The target was a DUF982 domain-containing protein from the Rhizobium/Agrobacterium group.

Target sequence: MPDIIWDIPLTITSDEGPYTINGPKEALHYLENNWPVDCGPLCEAAKVACTAALQPGEEIEESRGAFVRAAIEAENPVLAP

Starting antibody Fv, numbered sequentially along each chain: VH: QVQLLESGAELARPGASVKLSCKASGYTFTSHYMQWVRQRPGQGLEWIGAISPRSGNTRYSQKFKGKATLTADTSSSTASMQLSSLASEDSAVYYCARLAPAMDYWGQGTSVTVSS VL: DIQMTQSPSSLSASLGGKVTITCKANQDIFRVLAWYQHKPGKGPRLLIYYAKRLHSGISSRFSGSGSGRDYSFSISNLEPEDAATYYCLQMFNYPFTFGGGTKLEIK

Predicted structure:
């Protein structure tokens, strides 16, 4: 199976510099392991959307929007290239 | 066996304040946002706001800014909501609800009655 | 704010039947929507989240579907205990907003 990626990746700022996230798998990992604050409602929704996007035939780009909103909730907005 | 136990019914006069409590058990209190929702008599459900018990970070519906103040006490696993400057329109049942990933467990509701 | 238009506001149905309730958002909410059952004197009960995912311990008689702005919720093989008010809730963005509710009566 080819990697599931977004059409356009996202960059999030970390203490060690910019960190590129290419798709829902990397996003889910970041939400679960590297999130800088408590996981609020939009963070929880992003985990659900990213998990769903990993299933065959599911909407992939919904997870990208969910991650952006979670990042805004955490006051650490993302950048698109 | 997640439980959210809300405080008892409140009867208040206009202009007063009340503080409602929601005691959590059966899970790690600091791992989940707490939400607050109300239902006025004969009306539907309205979201009031949310709090992170760990950080104290809050979000409010604009309608409830200045009316509701959310706090959390990690030592007692209790989330609280203070309602200030009570008016008859504030008479309602108030619910707390845990987030994971939706509002999966709710308290039984606290009735607040504001009468002159 | 995201407005959720829920319909119908009430309905009556027979035991063993099926009902469908709808919620329409005034913008795309990308399936970030849950369905709740609410009975007098109790807190609401989560049935479905992310439009179609059944919450743990909830009967498969409850189902949800939809995408974009349009969402549906159904109860099959109606039982007396299904008499309640049902609400959708979007948690796509702050502030979170409920539909107006649907009161279901069982004949």
């Amino acid at each position: 199976m080819p990697d599931i990626i977004w059409d356009i990746p996202l960059t999030i700022t970390s203490d060690e510099g910019p960190y590129t996230i290419n798709g829902p798998k990397e996003a889910l990992h970041y939400l679960e392991n590297n999130w800088p604050v408590d996981c609020g409602p939009l963070c929880e929704a992003a985990k659900v959307a990213c998990t769903a996007a990993l299933q065959p035939g599911e909407e992939i780009e919904e997870s990208r929007g969910a991650f952006v909103r979670a990042a805004i909730e955490a006051e650490n907005p993302v950048l698109a290239p | 066996q997640v439980q959210l136990l809300e405080s008892g019914a409140e009867l208040a006069r206009p202009g007063a304040s009340v503080k409602l409590s929601c005691k959590a058990s059966g899970y790690t209190f600091t791992s989940h946002y707490m939400q607050w929702v109300r239902q006025r008599p004969g009306q539907g459900l309205e979201w009031i706001g949310a709090i992170s018990p760990r950080s104290g970070n809050t979000r409010y519906s604009q309608k409830f800014k200045g009316k509701a103040t959310l706090t959390a006490d990690t030592s007692s696993s209790t989330a609280s909501m203070q309602l200030s400057s009570l008016a008859s329109e504030d008479s309602a049942v108030y619910y707390c609800a845990r987030l994971a990933p939706a509002m999966d467990y709710w308290g039984q509701g606290t009735s607040v009655t504001v009468s002159s | 704010d995201i407005q959720m238009t829920q319909s119908p506001s009430s309905l009556s149905a027979s035991l063993g039947g099926k009902v469908t309730i709808t919620c329409k958002a005034n913008q795309d909410i990308f399936r970030v929507l849950a369905w709740y059952q609410h009975k007098p004197g109790k807190g609401p009960r989560l049935l479905i989240y992310y439009a179609k995912r059944l919450h743990s311990g909830i009967s498969s008689r409850f189902s949800g579907s939809g995408s974009g702005r349009d969402y549906s919720f159904s109860i099959s093989n109606l039982e007396p205990e299904d008499a309640a008010t049902y609400y959708c809730l979007q948690m796509f963005n702050y502030p979170f907003t409920f539909g107006g509710g649907t009161k279901l009566e069982i004949k």

All structures and effects on binding reported here came from computation, not experiment.

## Step 1: VH S52R

VH S52, in CDR-H2, packed against and hydrogen-bonded to target D38. Its replacement with arginine gave a large loss of predicted affinity. No reliable pose was obtained, so the cause remained uncertain. Although arginine complements aspartate in charge, it may have been too long for a site so close to the target.

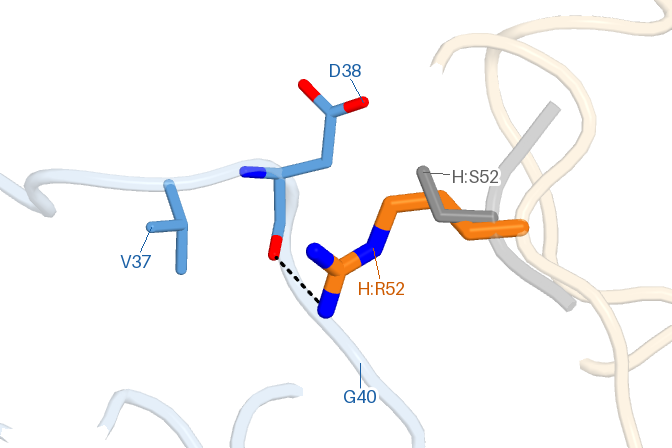
VH S52R is shown near target V37, D38 and G40, with the old side chain in gray, the new one in orange and target residues in blue. Only one of the repeated predictions is pictured each time, with dashes for its possible hydrogen bonds; a bond that most other predictions lack is treated as absent in the text.

## Step 2: VH S52L

The same serine, with its hydrogen bond to target D38, was changed to leucine. The complex was predicted to form about as readily as the parent's, and S52 was retained. Leucine packed on D38 without the bond. VH Y33 and R54 lost packing, but new VL contacts with target L42, E59 and R69 may have compensated.

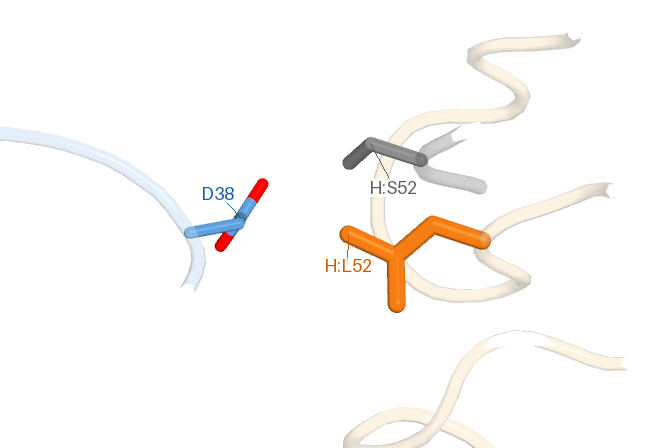
VH S52L is shown with target D38.

## Step 3: VH Y33M

VH Y33, in CDR-H1, lay against the target loop D38–G40 and the adjoining P41. With methionine there, predicted affinity went up, and the variant became the parent.

M33 only grazed target C39 and G40, but contacts shifted elsewhere. VH S55 gained a hydrogen bond to target D38, while VH R59 lost one to the backbone of target E73. VL F30 moved from target E62 to R69, and VL R31 gained a salt bridge to target E59 while losing that to E58. Removing the rigid ring perhaps let the Fv settle more favorably.

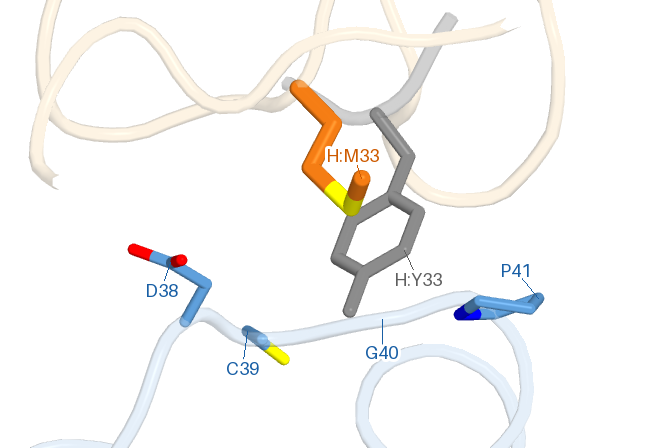
VH Y33M is shown with target D38, C39, G40 and P41.

## Step 4: VL F30Y

VL F30, in CDR-L1, packed on target R69. Replacement with tyrosine left predicted affinity essentially unchanged and was not adopted. The ring still rested on R69, and the added hydroxyl apparently found no partner.

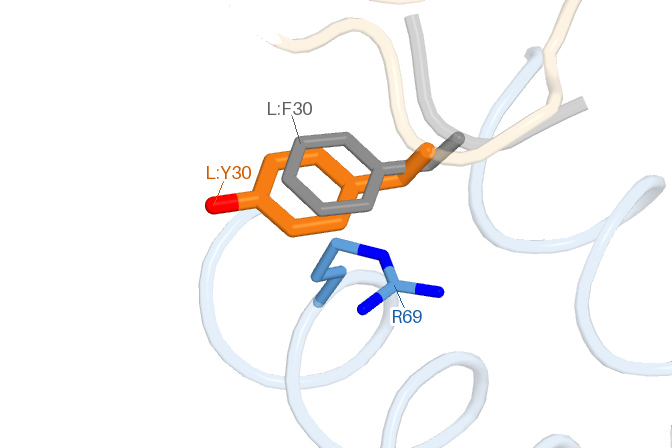
VL F30Y is shown with target R69.

## Step 5: VL Y49F

The framework residue VL Y49 contacted V48 on a target helix. With phenylalanine in its place, the modelled complex formed about as readily, and the parent was kept. Packing on V48 persisted, suggesting that this nonpolar contact needed only the ring.

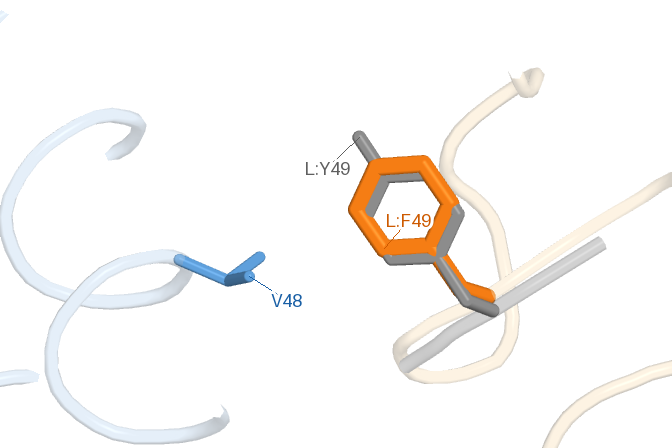
VL Y49F is shown with target V48.

## Step 6: VL F92L

VL F92, in CDR-L3, packed against target L42 and R69. Predicted affinity for the leucine variant went down. L92 scarcely reached either residue, and packing was also lost between VH L99 and target E44 and between VL Y94 and target P41. Leucine probably lacked the reach and broad face of the aromatic ring.

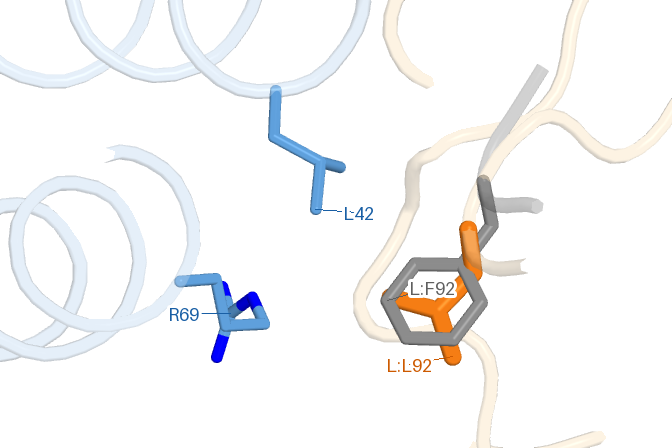
VL F92L is shown with target L42 and R69.

## Step 7: VL R31H

VL R31, in CDR-L1, formed a salt bridge with target E59. Replacement with histidine gave predicted affinity on a par with the parent, which was retained. H31 hydrogen-bonded to target E62 instead, so one polar contact with this acidic patch seemed able to substitute for another.

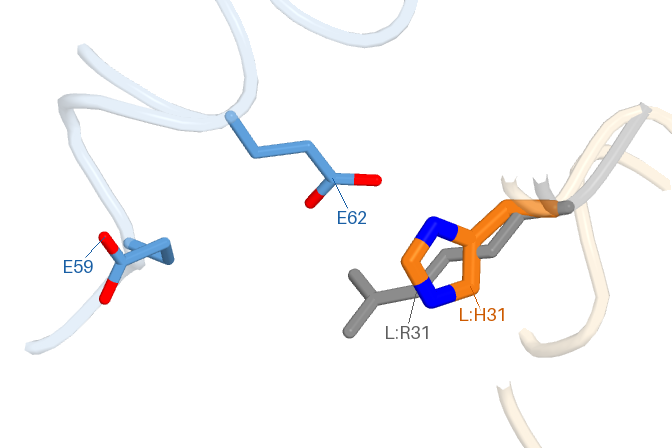
VL R31H is shown with target E59 and E62.

## Step 8: VL R31G

The same arginine, paired with target E59, was changed to glycine. The complex was predicted to form far less readily, and no dependable pose emerged. Unlike histidine, glycine had no side chain to offer the glutamates, and it may also have loosened the loop.

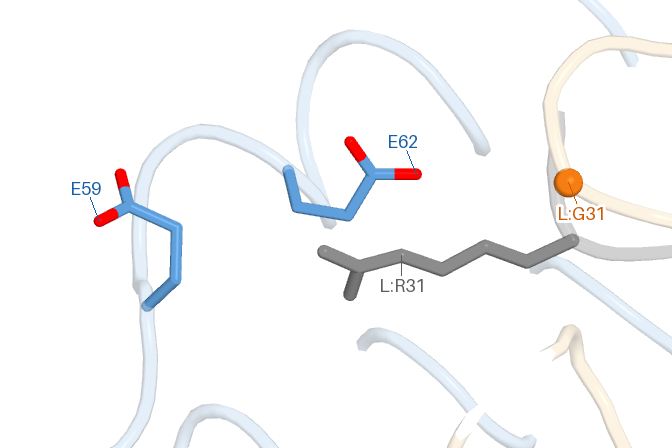
VL R31G is shown with target E59 and E62.

## Step 9: VL Y50P

VL Y50, in CDR-L2, covered target A45, V48 and A49 and hydrogen-bonded to target E62. With proline there, predicted affinity fell sharply. The complex could not be modelled with confidence. Proline could supply neither the aromatic surface nor the hydroxyl, and might have distorted the backbone.

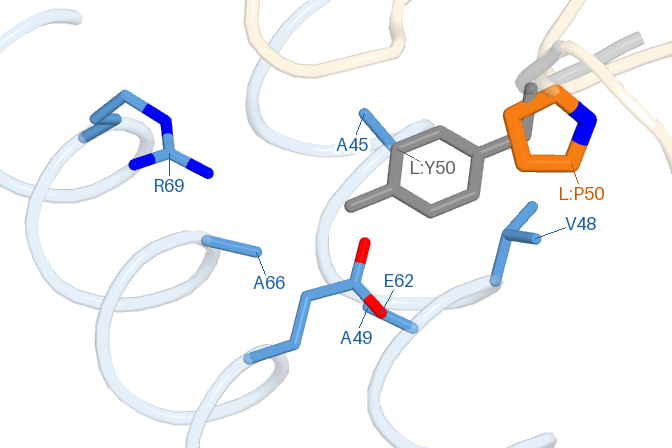
VL Y50P, overlaid on the parent's pose, is shown with target A45, V48, A49, E62, A66 and R69.

## Step 10: VL R53D

VL R53, in CDR-L2, formed a salt bridge with target E58. Replacement with aspartate brought a large loss of predicted affinity. No trustworthy pose was found, but repulsion between the new carboxylate and E58 was a plausible cause.

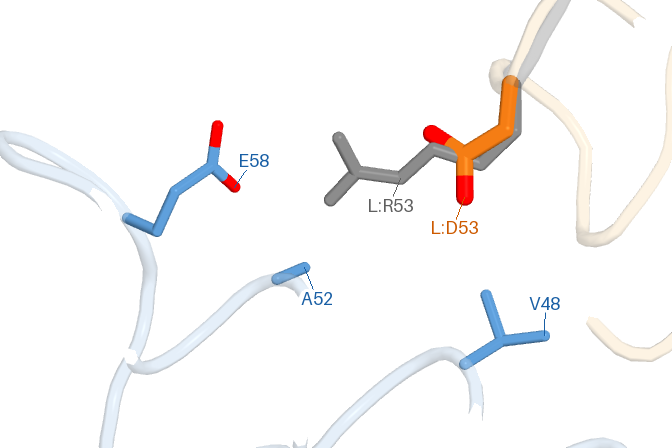
VL R53D, overlaid on the parent's pose, is shown with target V48, A52 and E58.

## Step 11: VL Y50F

Changing VL Y50 to phenylalanine preserved the ring that lay on target A45, V48 and A49 and removed the hydroxyl bonded to target E62. The complex was predicted to form much less readily. F50 still packed on A45 and V48, but the A49 contact and the hydrogen bond disappeared, as did the salt bridge from VL R31 to target E59. The hydroxyl therefore appeared to anchor this region, in contrast to that of VL Y49.

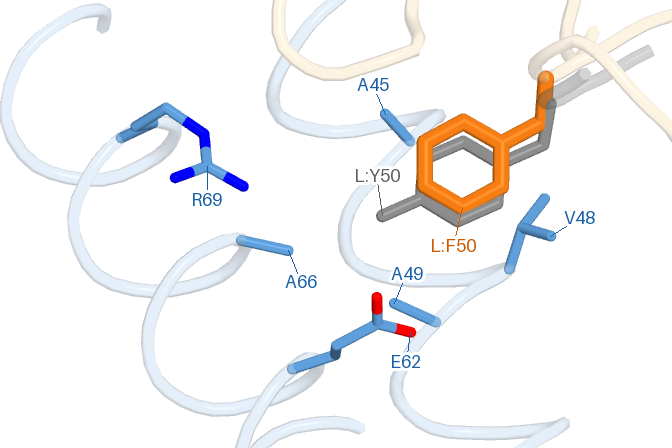
VL Y50F is shown with target A45, V48, A49, E62, A66 and R69.

## Step 12: VL R53Y

VL R53, the salt-bridge partner of target E58, was changed to tyrosine. Predicted affinity rose, and the replacement was carried forward. Y53 hydrogen-bonded to E58 and also packed on target V48 and A52, while VL K52 gained a salt bridge to E58. Tyrosine probably suited this boundary between a nonpolar helix face and an acidic loop because it could engage both.

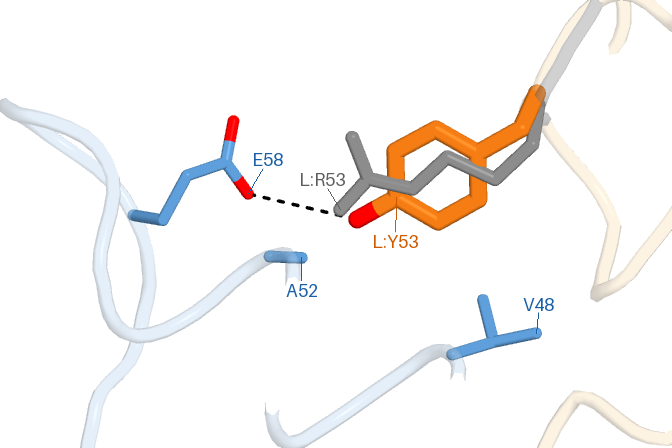
VL R53Y is shown with target V48, A52 and E58.

## Step 13: VL F30D

VL F30, whose ring rested on target R69, was changed to aspartate. This replacement produced a loss of predicted affinity. D30 packed on R69 and formed a salt bridge with it, but VL V32 lost contact with target A45. The ion pair may not have repaid the loss of the ring, especially with target glutamates nearby.

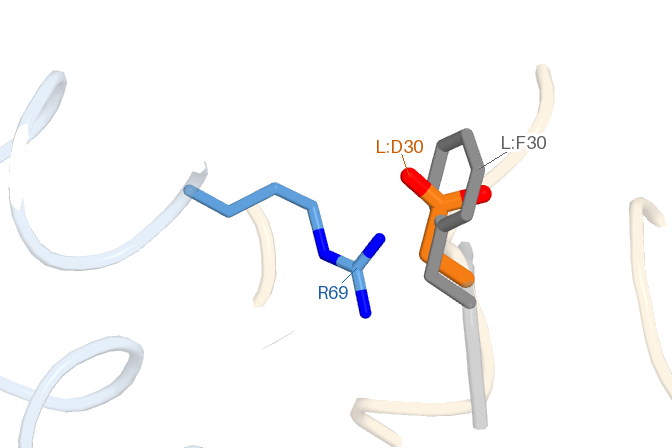
VL F30D is shown with target R69.

## Step 14: VH P101G

VH P101, in CDR-H3, made only marginal contact with target E44 and V48. With glycine there, the complex was predicted to form more readily, and this variant became the parent.

The G101 backbone hydrogen-bonded to target E44, as did VH H32. VL Y50 added packing on target E62, VL K52 switched from target E58 to E59, and VH L99 lost contact with target G40. Proline lacks an amide hydrogen and restricts the backbone, so glycine likely freed the loop to engage E44.

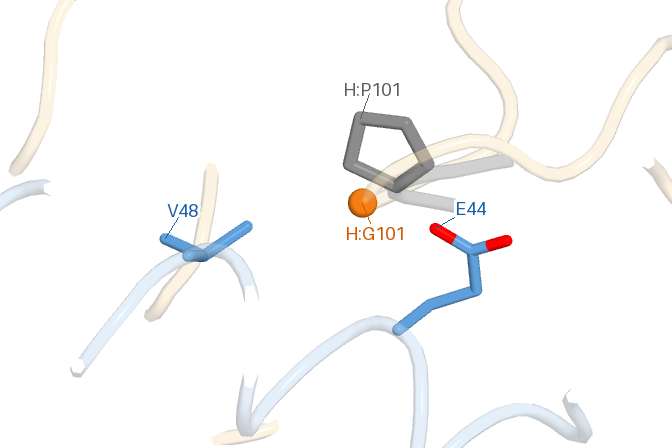
VH P101G is shown with target E44 and V48.

## Step 15: VL Y53N

VL Y53 packed on target V48 and A52 and hydrogen-bonded to target E58. Predicted affinity for the asparagine variant declined, so tyrosine was retained. N53 made only faint contact with V48, and VL K52 returned from target E59 to E58. Asparagine was presumably too short to span the helix face and reach the glutamate.

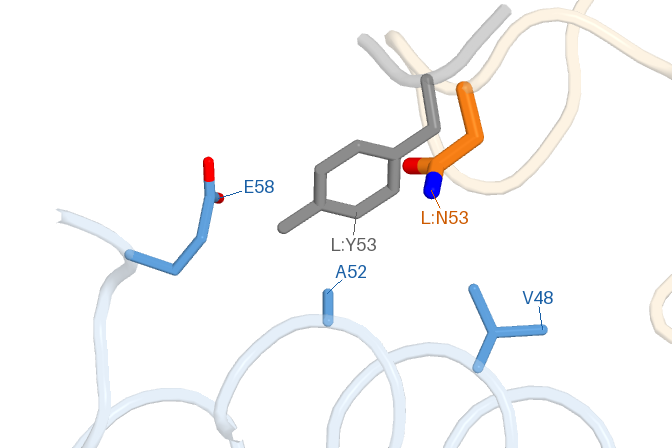
VL Y53N is shown with target V48, A52 and E58.

## Final design and target preferences

The best design combined VH Y33M, VH P101G and VL R53Y. Its predicted affinity was far above that of the starting Fv, and its interface was modelled with confidence.

Final sequence: VH: QVQLLESGAELARPGASVKLSCKASGYTFTSHMMQWVRQRPGQGLEWIGAISPRSGNTRYSQKFKGKATLTADTSSSTASMQLSSLASEDSAVYYCARLAGAMDYWGQGTSVTVSS VL: DIQMTQSPSSLSASLGGKVTITCKANQDIFRVLAWYQHKPGKGPRLLIYYAKYLHSGISSRFSGSGSGRDYSFSISNLEPEDAATYYCLQMFNYPFTFGGGTKLEIK

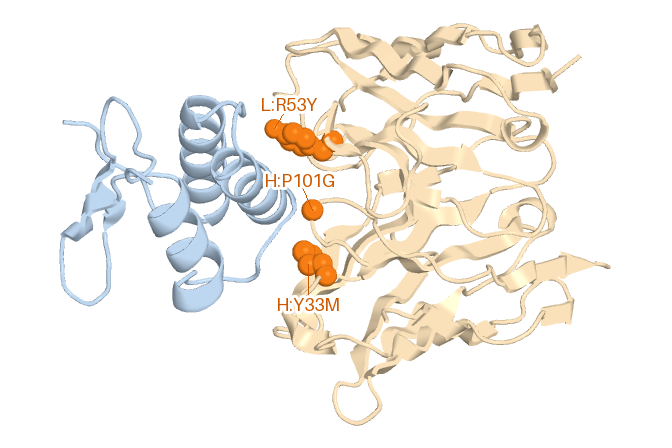
The final complex is shown with the target in pale blue, the Fv in pale orange and side chains differing from the start as orange spheres.

The predictions favored aromatic cover over the target's helical surface, joined to hydrogen bonds with the surrounding glutamates. Tyrosine supplied both at VL 50, facing target A45, V48, A49 and E62, and at VL 53, facing target V48, A52 and E58. Either phenylalanine or tyrosine served at VL 49 and VL 30. Phenylalanine was preferred to leucine at VL 92, against target L42, while VH L99, VL Y94 and VL F96 covered target P41.

Along the acidic margins, the predictions favored arginine or histidine at VL 31 near target E59 and E62, and glycine over proline at VH 101 beside target E44. Serine or leucine suited VH 52 at target D38, and methionine was preferred to tyrosine at VH 33. The models argued against arginine at VH 52, glycine at VL 31, aspartate at VL 30 or VL 53, asparagine at VL 53, and loss of the ring or even the hydroxyl at VL 50.